# Edits to a minibinder for an HTH deoR-type domain-containing protein

The target is an HTH deoR-type domain-containing protein.

Target sequence: MAVDFYKDRFTEENLKKSGLNERQIKAVIYVKEKRKITNRDYQKEFSVSRQTATRDLTELVEKKLFKLQGTGKRDISYLLRAEQMRHK

Starting binder sequence: QKFKSLKEFLERVKRRARRKPNRKYRAVLDEFFDAFERYVDGAESEEVDDIYNGIPYAIYEASERGEDLVEGLERAFRELFEELERILRRRKQ

In silico complex, binder last:
Amino acid sequence: MAVDFYKDRFTEENLKKSGLNERQIKAVIYVKEKRKITNRDYQKEFSVSRQTATRDLTELVEKKLFKLQGTGKRDISYLLRAEQMRHK
Amino acid sequence: QKFKSLKEFLERVKRRARRKPNRKYRAVLDEFFDAFERYVDGAESEEVDDIYNGIPYAIYEASERGEDLVEGLERAFRELFEELERILRRRKQ
Repeated sequence: MAVDFYKDRFTEENLKKSGLNERQIKAVIYVKEKRKITNRDYQKEFSVSRQTATRDLTELVEKKLFKLQGTGKRDISYLLRAEQMRHK
Repeated sequence: QKFKSLKEFLERVKRRARRKPNRKYRAVLDEFFDAFERYVDGAESEEVDDIYNGIPYAIYEASERGEDLVEGLERAFRELFEELERILRRRKQ
């Protein structure tokens, strides 16, 4: 059975088509494996500033690739938005 | 220079949004980061991290509701600026 039967929008190929930079593509892959990422995790994993991490994560949320989870600003985590097709 | 007031910053954002709607939320965000970082002098703190989380939160909410992203950011910036003032007031004590 070929992998193309899976409509996985989080493959590197599909992510490049979404206009993501290399950090953001790697972040999606990270969350596929680790289930979630925080702003601080992003800063450490990619050696970027708080502002750069915030820009990257905000774009992933705006593009409906990530969703937020948390109860207040201190507990915000970013997860894959696996139901992108249902959002239509 | 730093912005003299939130009102002055928000009025500038509104003028830009009226000329170039929606597509420009990233430019508004860049302008906010430039102003905000200079105001806090780039200091690292958990309180500043918490402030920054409000930005993707505002984009998420506006996007889910089909609302103007710049208006969503305006609401978030008001809260963020108020929290920053509280932090800076505490540091001067």

All structures here are computer models, and every effect on binding is predicted from them rather than measured.

## F33V

Following F33V, the target is predicted to be bound better than by the starting sequence. In the binder's second helix, F33 lies against target Q51, T54 and R55, and the smaller valine keeps Q51 and R55. Nearby, binder L29 reaches target T58, binder D34 pairs with target R55, and binder E37 trades a hydrogen bond to target Q51 for a salt bridge to target R50, which parts from binder V48 and D49. Removing the bulky ring may let the helix settle more comfortably. This variant becomes the parent sequence.

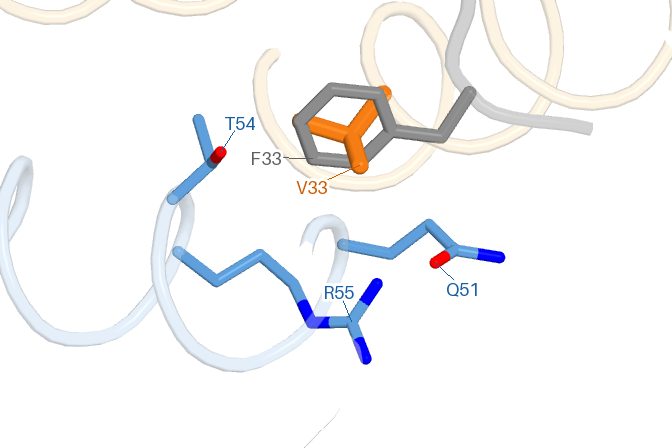
F33V beside target Q51, T54 and R55, with the old side chain in gray, the new one in orange and target residues in blue. The close-ups each come from a single predicted structure, whose polar contacts are dashed; some don't hold up in repeat predictions, and the text doesn't count them.

## S45G

In the S45G variant, the modelled interaction with the target is strengthened. Binder S45, in the loop between the second and third helices, has no steady target contact. Glycine only grazes target R40, and binder L69 loses touch with target E62. These contacts do not explain the gain, though glycine's backbone freedom may ease the turn. S45G is carried forward.

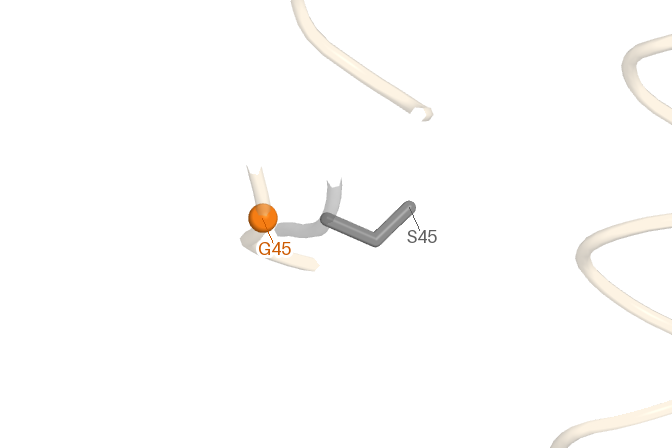
S45G in the binder loop, with no target residue near enough to be drawn.

## R26K and V33I

If the binder is given R26K and V33I together, it is expected to bind better than the parent sequence. Both lie in the second helix. Lysine keeps the arginine's salt bridge to target E59 and also rests against that residue. Isoleucine, a carbon larger than valine, retains target Q51 and R55 and recovers T54 without phenylalanine's bulk. Either edit could account for the gain, since neither is tried alone. Both join the parent sequence.

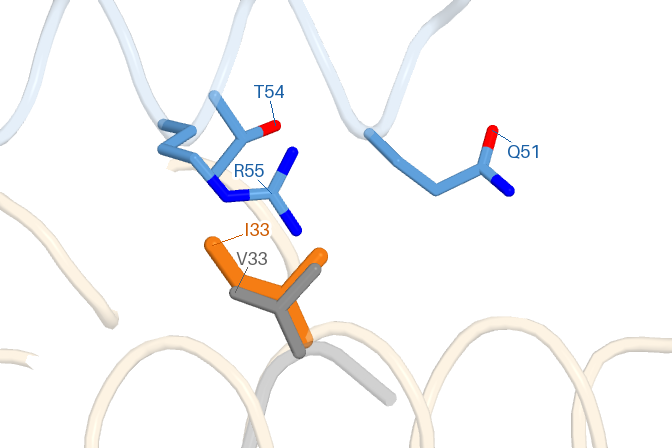
V33I with target Q51, T54 and R55.

## L29V and V48L

The pair L29V and V48L is computed to be roughly affinity-neutral. Shortening binder L29, in the second helix, leaves only a glancing contact with target T58. Binder position 48, in the third helix, just brushes target R50 with either side chain, and binder Y52 loses contact with target T54. Both edits may be tolerated, or their effects may cancel. Neither is kept.

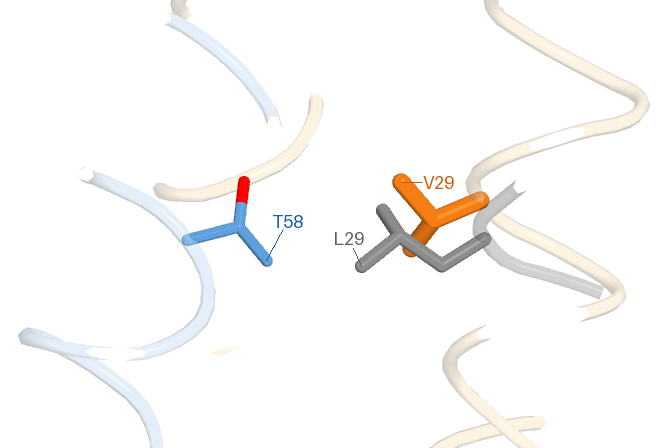
L29V next to target T58.

## D30F

With D30F in place, predicted binding falls sharply. Binder D30, in the second helix, forms a salt bridge with target R55. Phenylalanine lies against the arginine but cannot balance its charge. Binder Y60 also loses target V61, and the salt bridge from binder E79 to target K73 opens. Nonpolar contact appears to be a poor substitute for the charge pair, and D30 stays.

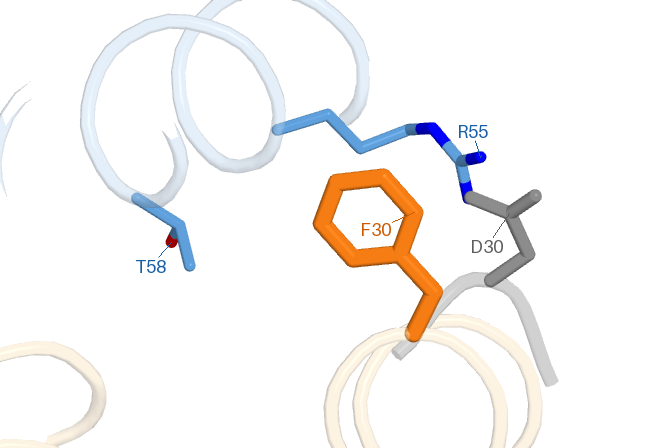
D30F with target R55 and T58.

## N53S

Following N53S, the target is predicted to be bound less well than by the parent sequence. From the binder's third helix, N53 rests against target I76 and hydrogen-bonds to target Y78. Serine keeps the first contact but loses the hydrogen bond, probably because its hydroxyl lacks the reach of the amide. The edit is dropped.

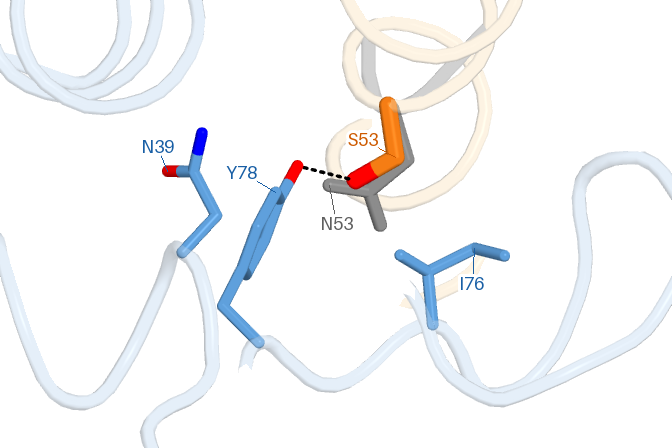
N53S among target N39, I76 and Y78.

## Y52Q

In the Y52Q variant, the computed interaction is weakened. Binder Y52, in the third helix, lays its ring against target R50 and T54. Glutamine touches both and adds hydrogen bonds to them, while binder I55 loses contact with target T54. New hydrogen bonds must repay the cost of taking polar groups out of water, and these apparently do not replace a broad aromatic surface. Y52 is retained.

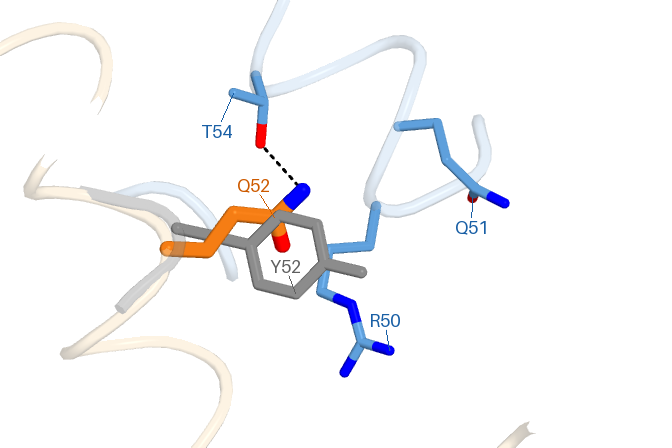
Y52Q with target R50, Q51 and T54.

## D49R

If the binder is given D49R, it is expected to bind far worse. Binder D49, early in the third helix, lies against target R40 and forms a salt bridge with it. Arginine finds no steady partner, and the hydrogen bond from binder N53 to target Y78 disappears. The likely cause is the reversed charge, now placed near the positive target residues R40 and R50. The parent sequence is unchanged.

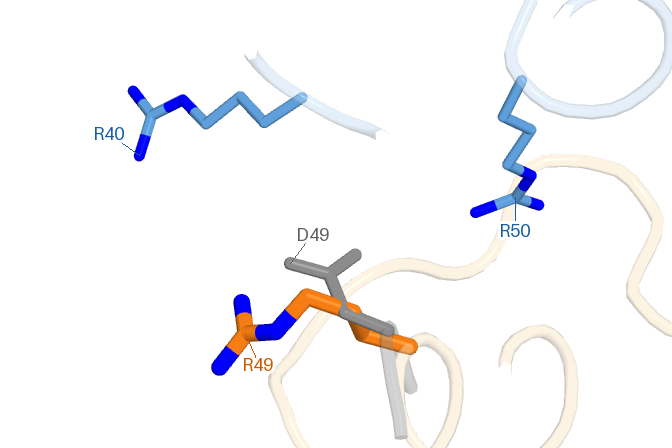
D49R near target R40 and R50.

## I55M

For the modelled complex, I55M is a strongly affinity-reducing change. Both side chains reach target T54 from the binder's third helix, but their neighbours rearrange. Binder Y52 leaves target T54, binder Y57 leaves target K73, and the hydrogen bond between binder N53 and target Y78 gives way to one involving backbone. Binder Y52 and N53 also gain hydrogen bonds with target N39. The longer, unbranched methionine may disturb how the helix is seated, and it is not kept.

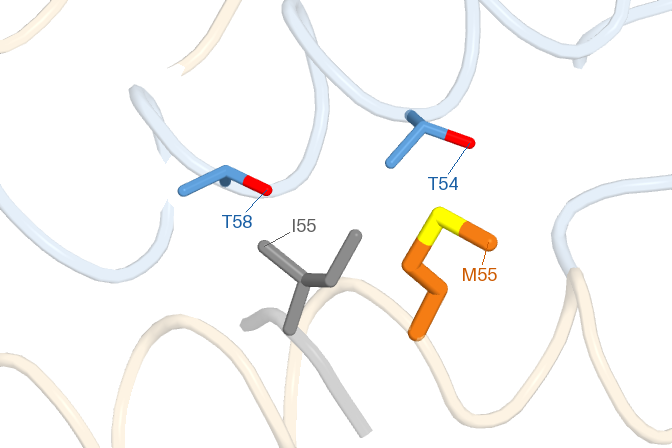
I55M with target T54 and T58.

## P56V

With P56V in place, predicted binding falls. Binder P56 sits within the third helix, against target T58 and Y78, whereas valine only skims target T54, L68 and Y78. Along the same helix, N53 loses its hydrogen bond to target Y78, and binder I55 and Y57 lose target T54 and K73, respectively. Binder Y25 and K26 meanwhile gain contact with target T58. Proline often destabilizes a helix, but here its compact ring or its effect on the backbone seems to suit the fit. P56 stays.

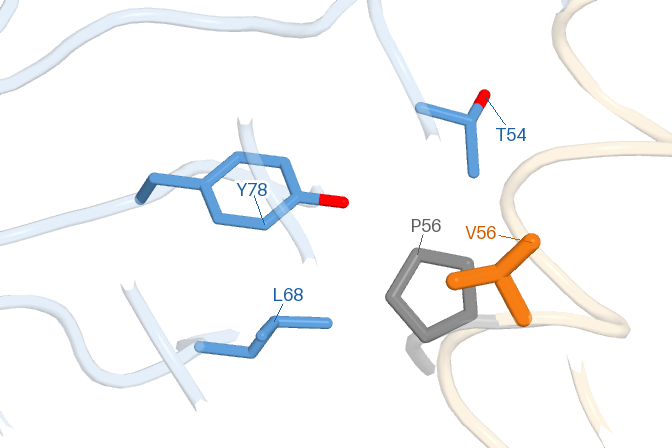
P56V with target T54, L68 and Y78, the old binder superimposed on the new pose.

## V40A

Following V40A, the target is predicted to be bound about as well as by the parent sequence. At this position in the binder's second helix, both side chains make only marginal contact with target R50, which may explain the tolerance. A salt bridge forms between binder D49 and target R50, while that between binder E79 and target K73 is lost. The edit is not carried forward.

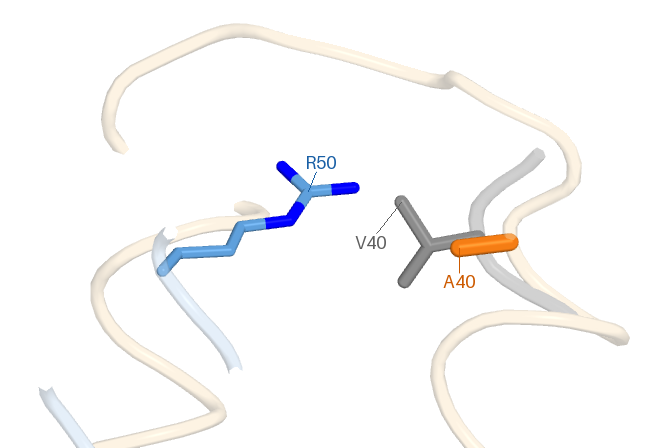
V40A beside target R50.

## N53V

In the N53V variant, the modelled interaction is greatly weakened. Valine touches target N39 and I76 but cannot supply asparagine's hydrogen bond to target Y78, and binder Y57 loses target K73. Serine forfeits the same bond, which supports a role for the amide. The larger penalty here may come from putting a branched, nonpolar group in a partly polar site. N53 is retained.

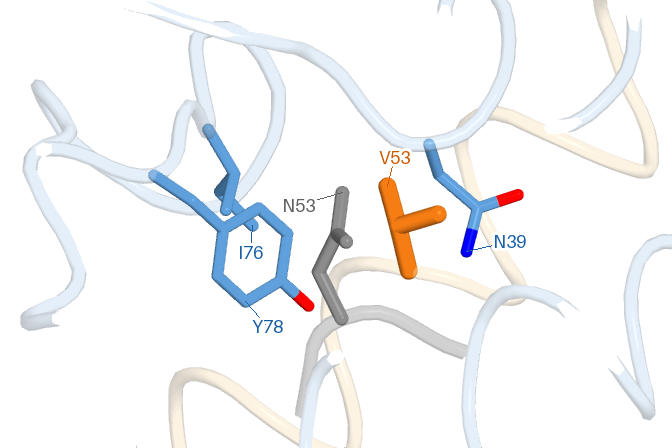
N53V among target N39, I76 and Y78.

## I59K

If the binder is given I59K, it is expected to bind much more weakly. Binder I59, in the third helix, fits against target T58 and E62. The variant cannot be placed reliably on the target, so its contacts are unknown. Although lysine could in principle pair with the glutamate, the cost of burying a charge in place of a hydrophobic group plausibly dominates. The edit is dropped.

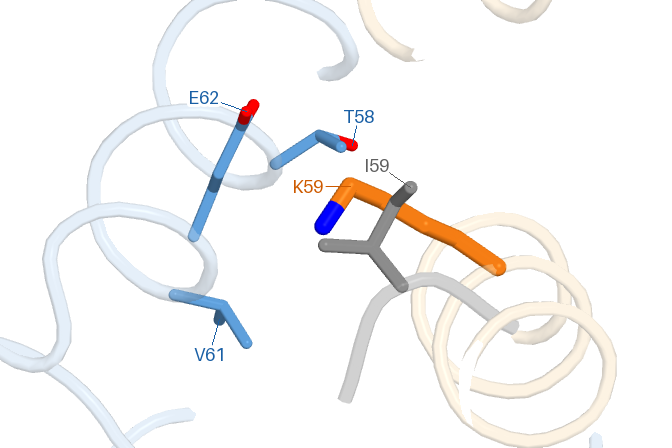
I59K with target T58, V61 and E62.

## D34N

D34N is computed to be an essentially affinity-neutral change. In the current parent sequence, D34 of the second helix no longer holds a steady target contact, and asparagine only brushes target R55. This charge seems dispensable, perhaps because binder D30 already pairs with that arginine. The parent sequence stays as it is.

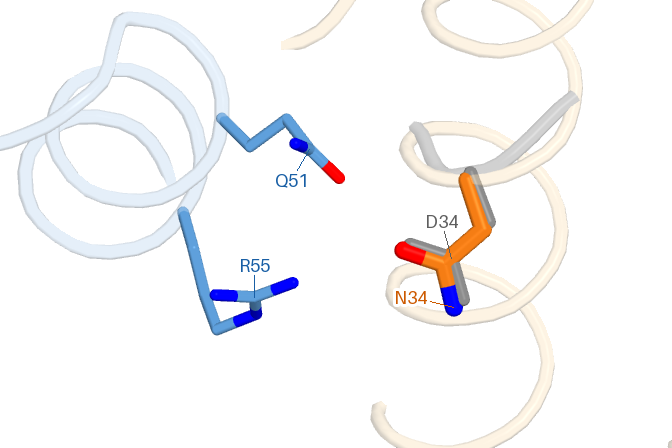
D34N near target Q51 and R55.

## D50P

With D50P in place, predicted binding drops. Binder D50, in the third helix, forms a salt bridge with target R74, and proline keeps the contact without the charge. At target K73, a backbone hydrogen bond with binder N53 appears and contact with binder Y57 is lost. The missing salt bridge, strain in the helix or both could be responsible. D50 is kept.

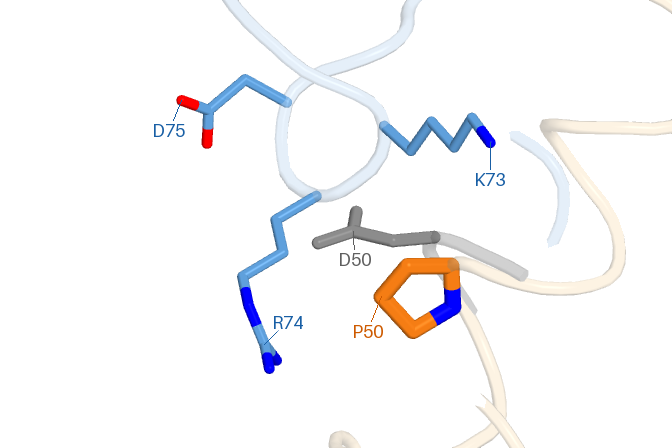
D50P with target K73, R74 and D75.

## Y52L

Following Y52L, the target is predicted to be bound worse than by the parent sequence. Leucine still meets target R50 and T54, and binder D49 gains a salt bridge to target R50, so the contacts alone do not explain the loss. Taken with Y52Q, the result suggests that tyrosine's size or flat ring matters, since aromatic faces pair well with arginine. The edit is not adopted.

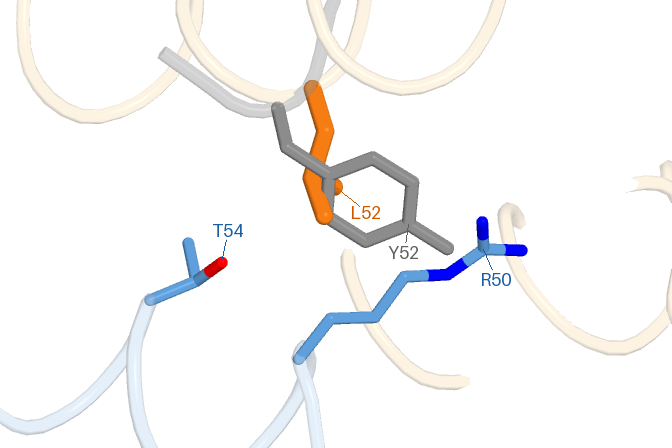
Y52L against target R50 and T54.

## The final design and what the target favors

The best design carries R26K, F33I (by way of valine) and S45G, and is predicted to bind far better than the starting sequence, with a confidently modelled interface.

Final binder sequence: QKFKSLKEFLERVKRRARRKPNRKYKAVLDEFIDAFERYVDGAEGEEVDDIYNGIPYAIYEASERGEDLVEGLERAFRELFEELERILRRRKQ

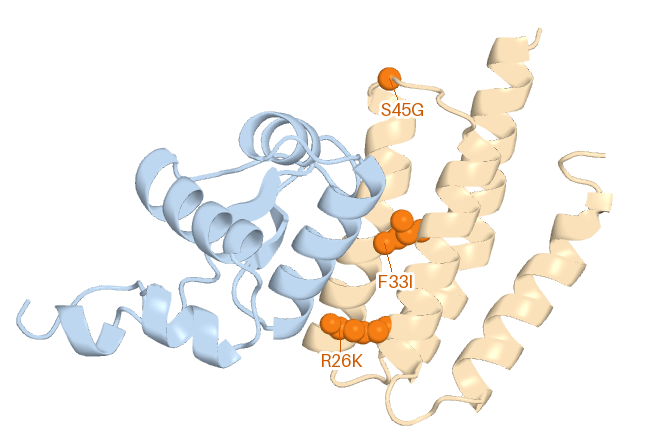
The final complex, with the target in pale blue, the binder in pale orange and side chains that differ from the start as orange spheres.

The predictions favor a closely fitted core on the binder's third helix. This means tyrosine at 52 against target R50 and T54, asparagine at 53 bonded to target Y78, isoleucine at 55 on target T54, proline at 56 against target T58 and Y78, and a hydrophobic isoleucine at 59 by target T58 and E62. On the second helix, a branched aliphatic residue at binder position 33 is favored over phenylalanine, and glycine is favored at loop position 45.

Around this core, the models favor complementary charges: binder D30, D49 and D50 face target R55, R40 and R74, respectively, and binder K26 faces target E59. Binder positions 34 and 40 tolerate the mild edits tried, as do 29 and 48 when changed together.

The predictions disfavor removing or reversing those paired acids, putting lysine at binder position 59, and reshaping the third-helix core. Extra polar contacts are no assurance of improvement: the salt bridge from binder D49 to target R50 returns in several variants, and none of them is predicted to bind better than its parent sequence.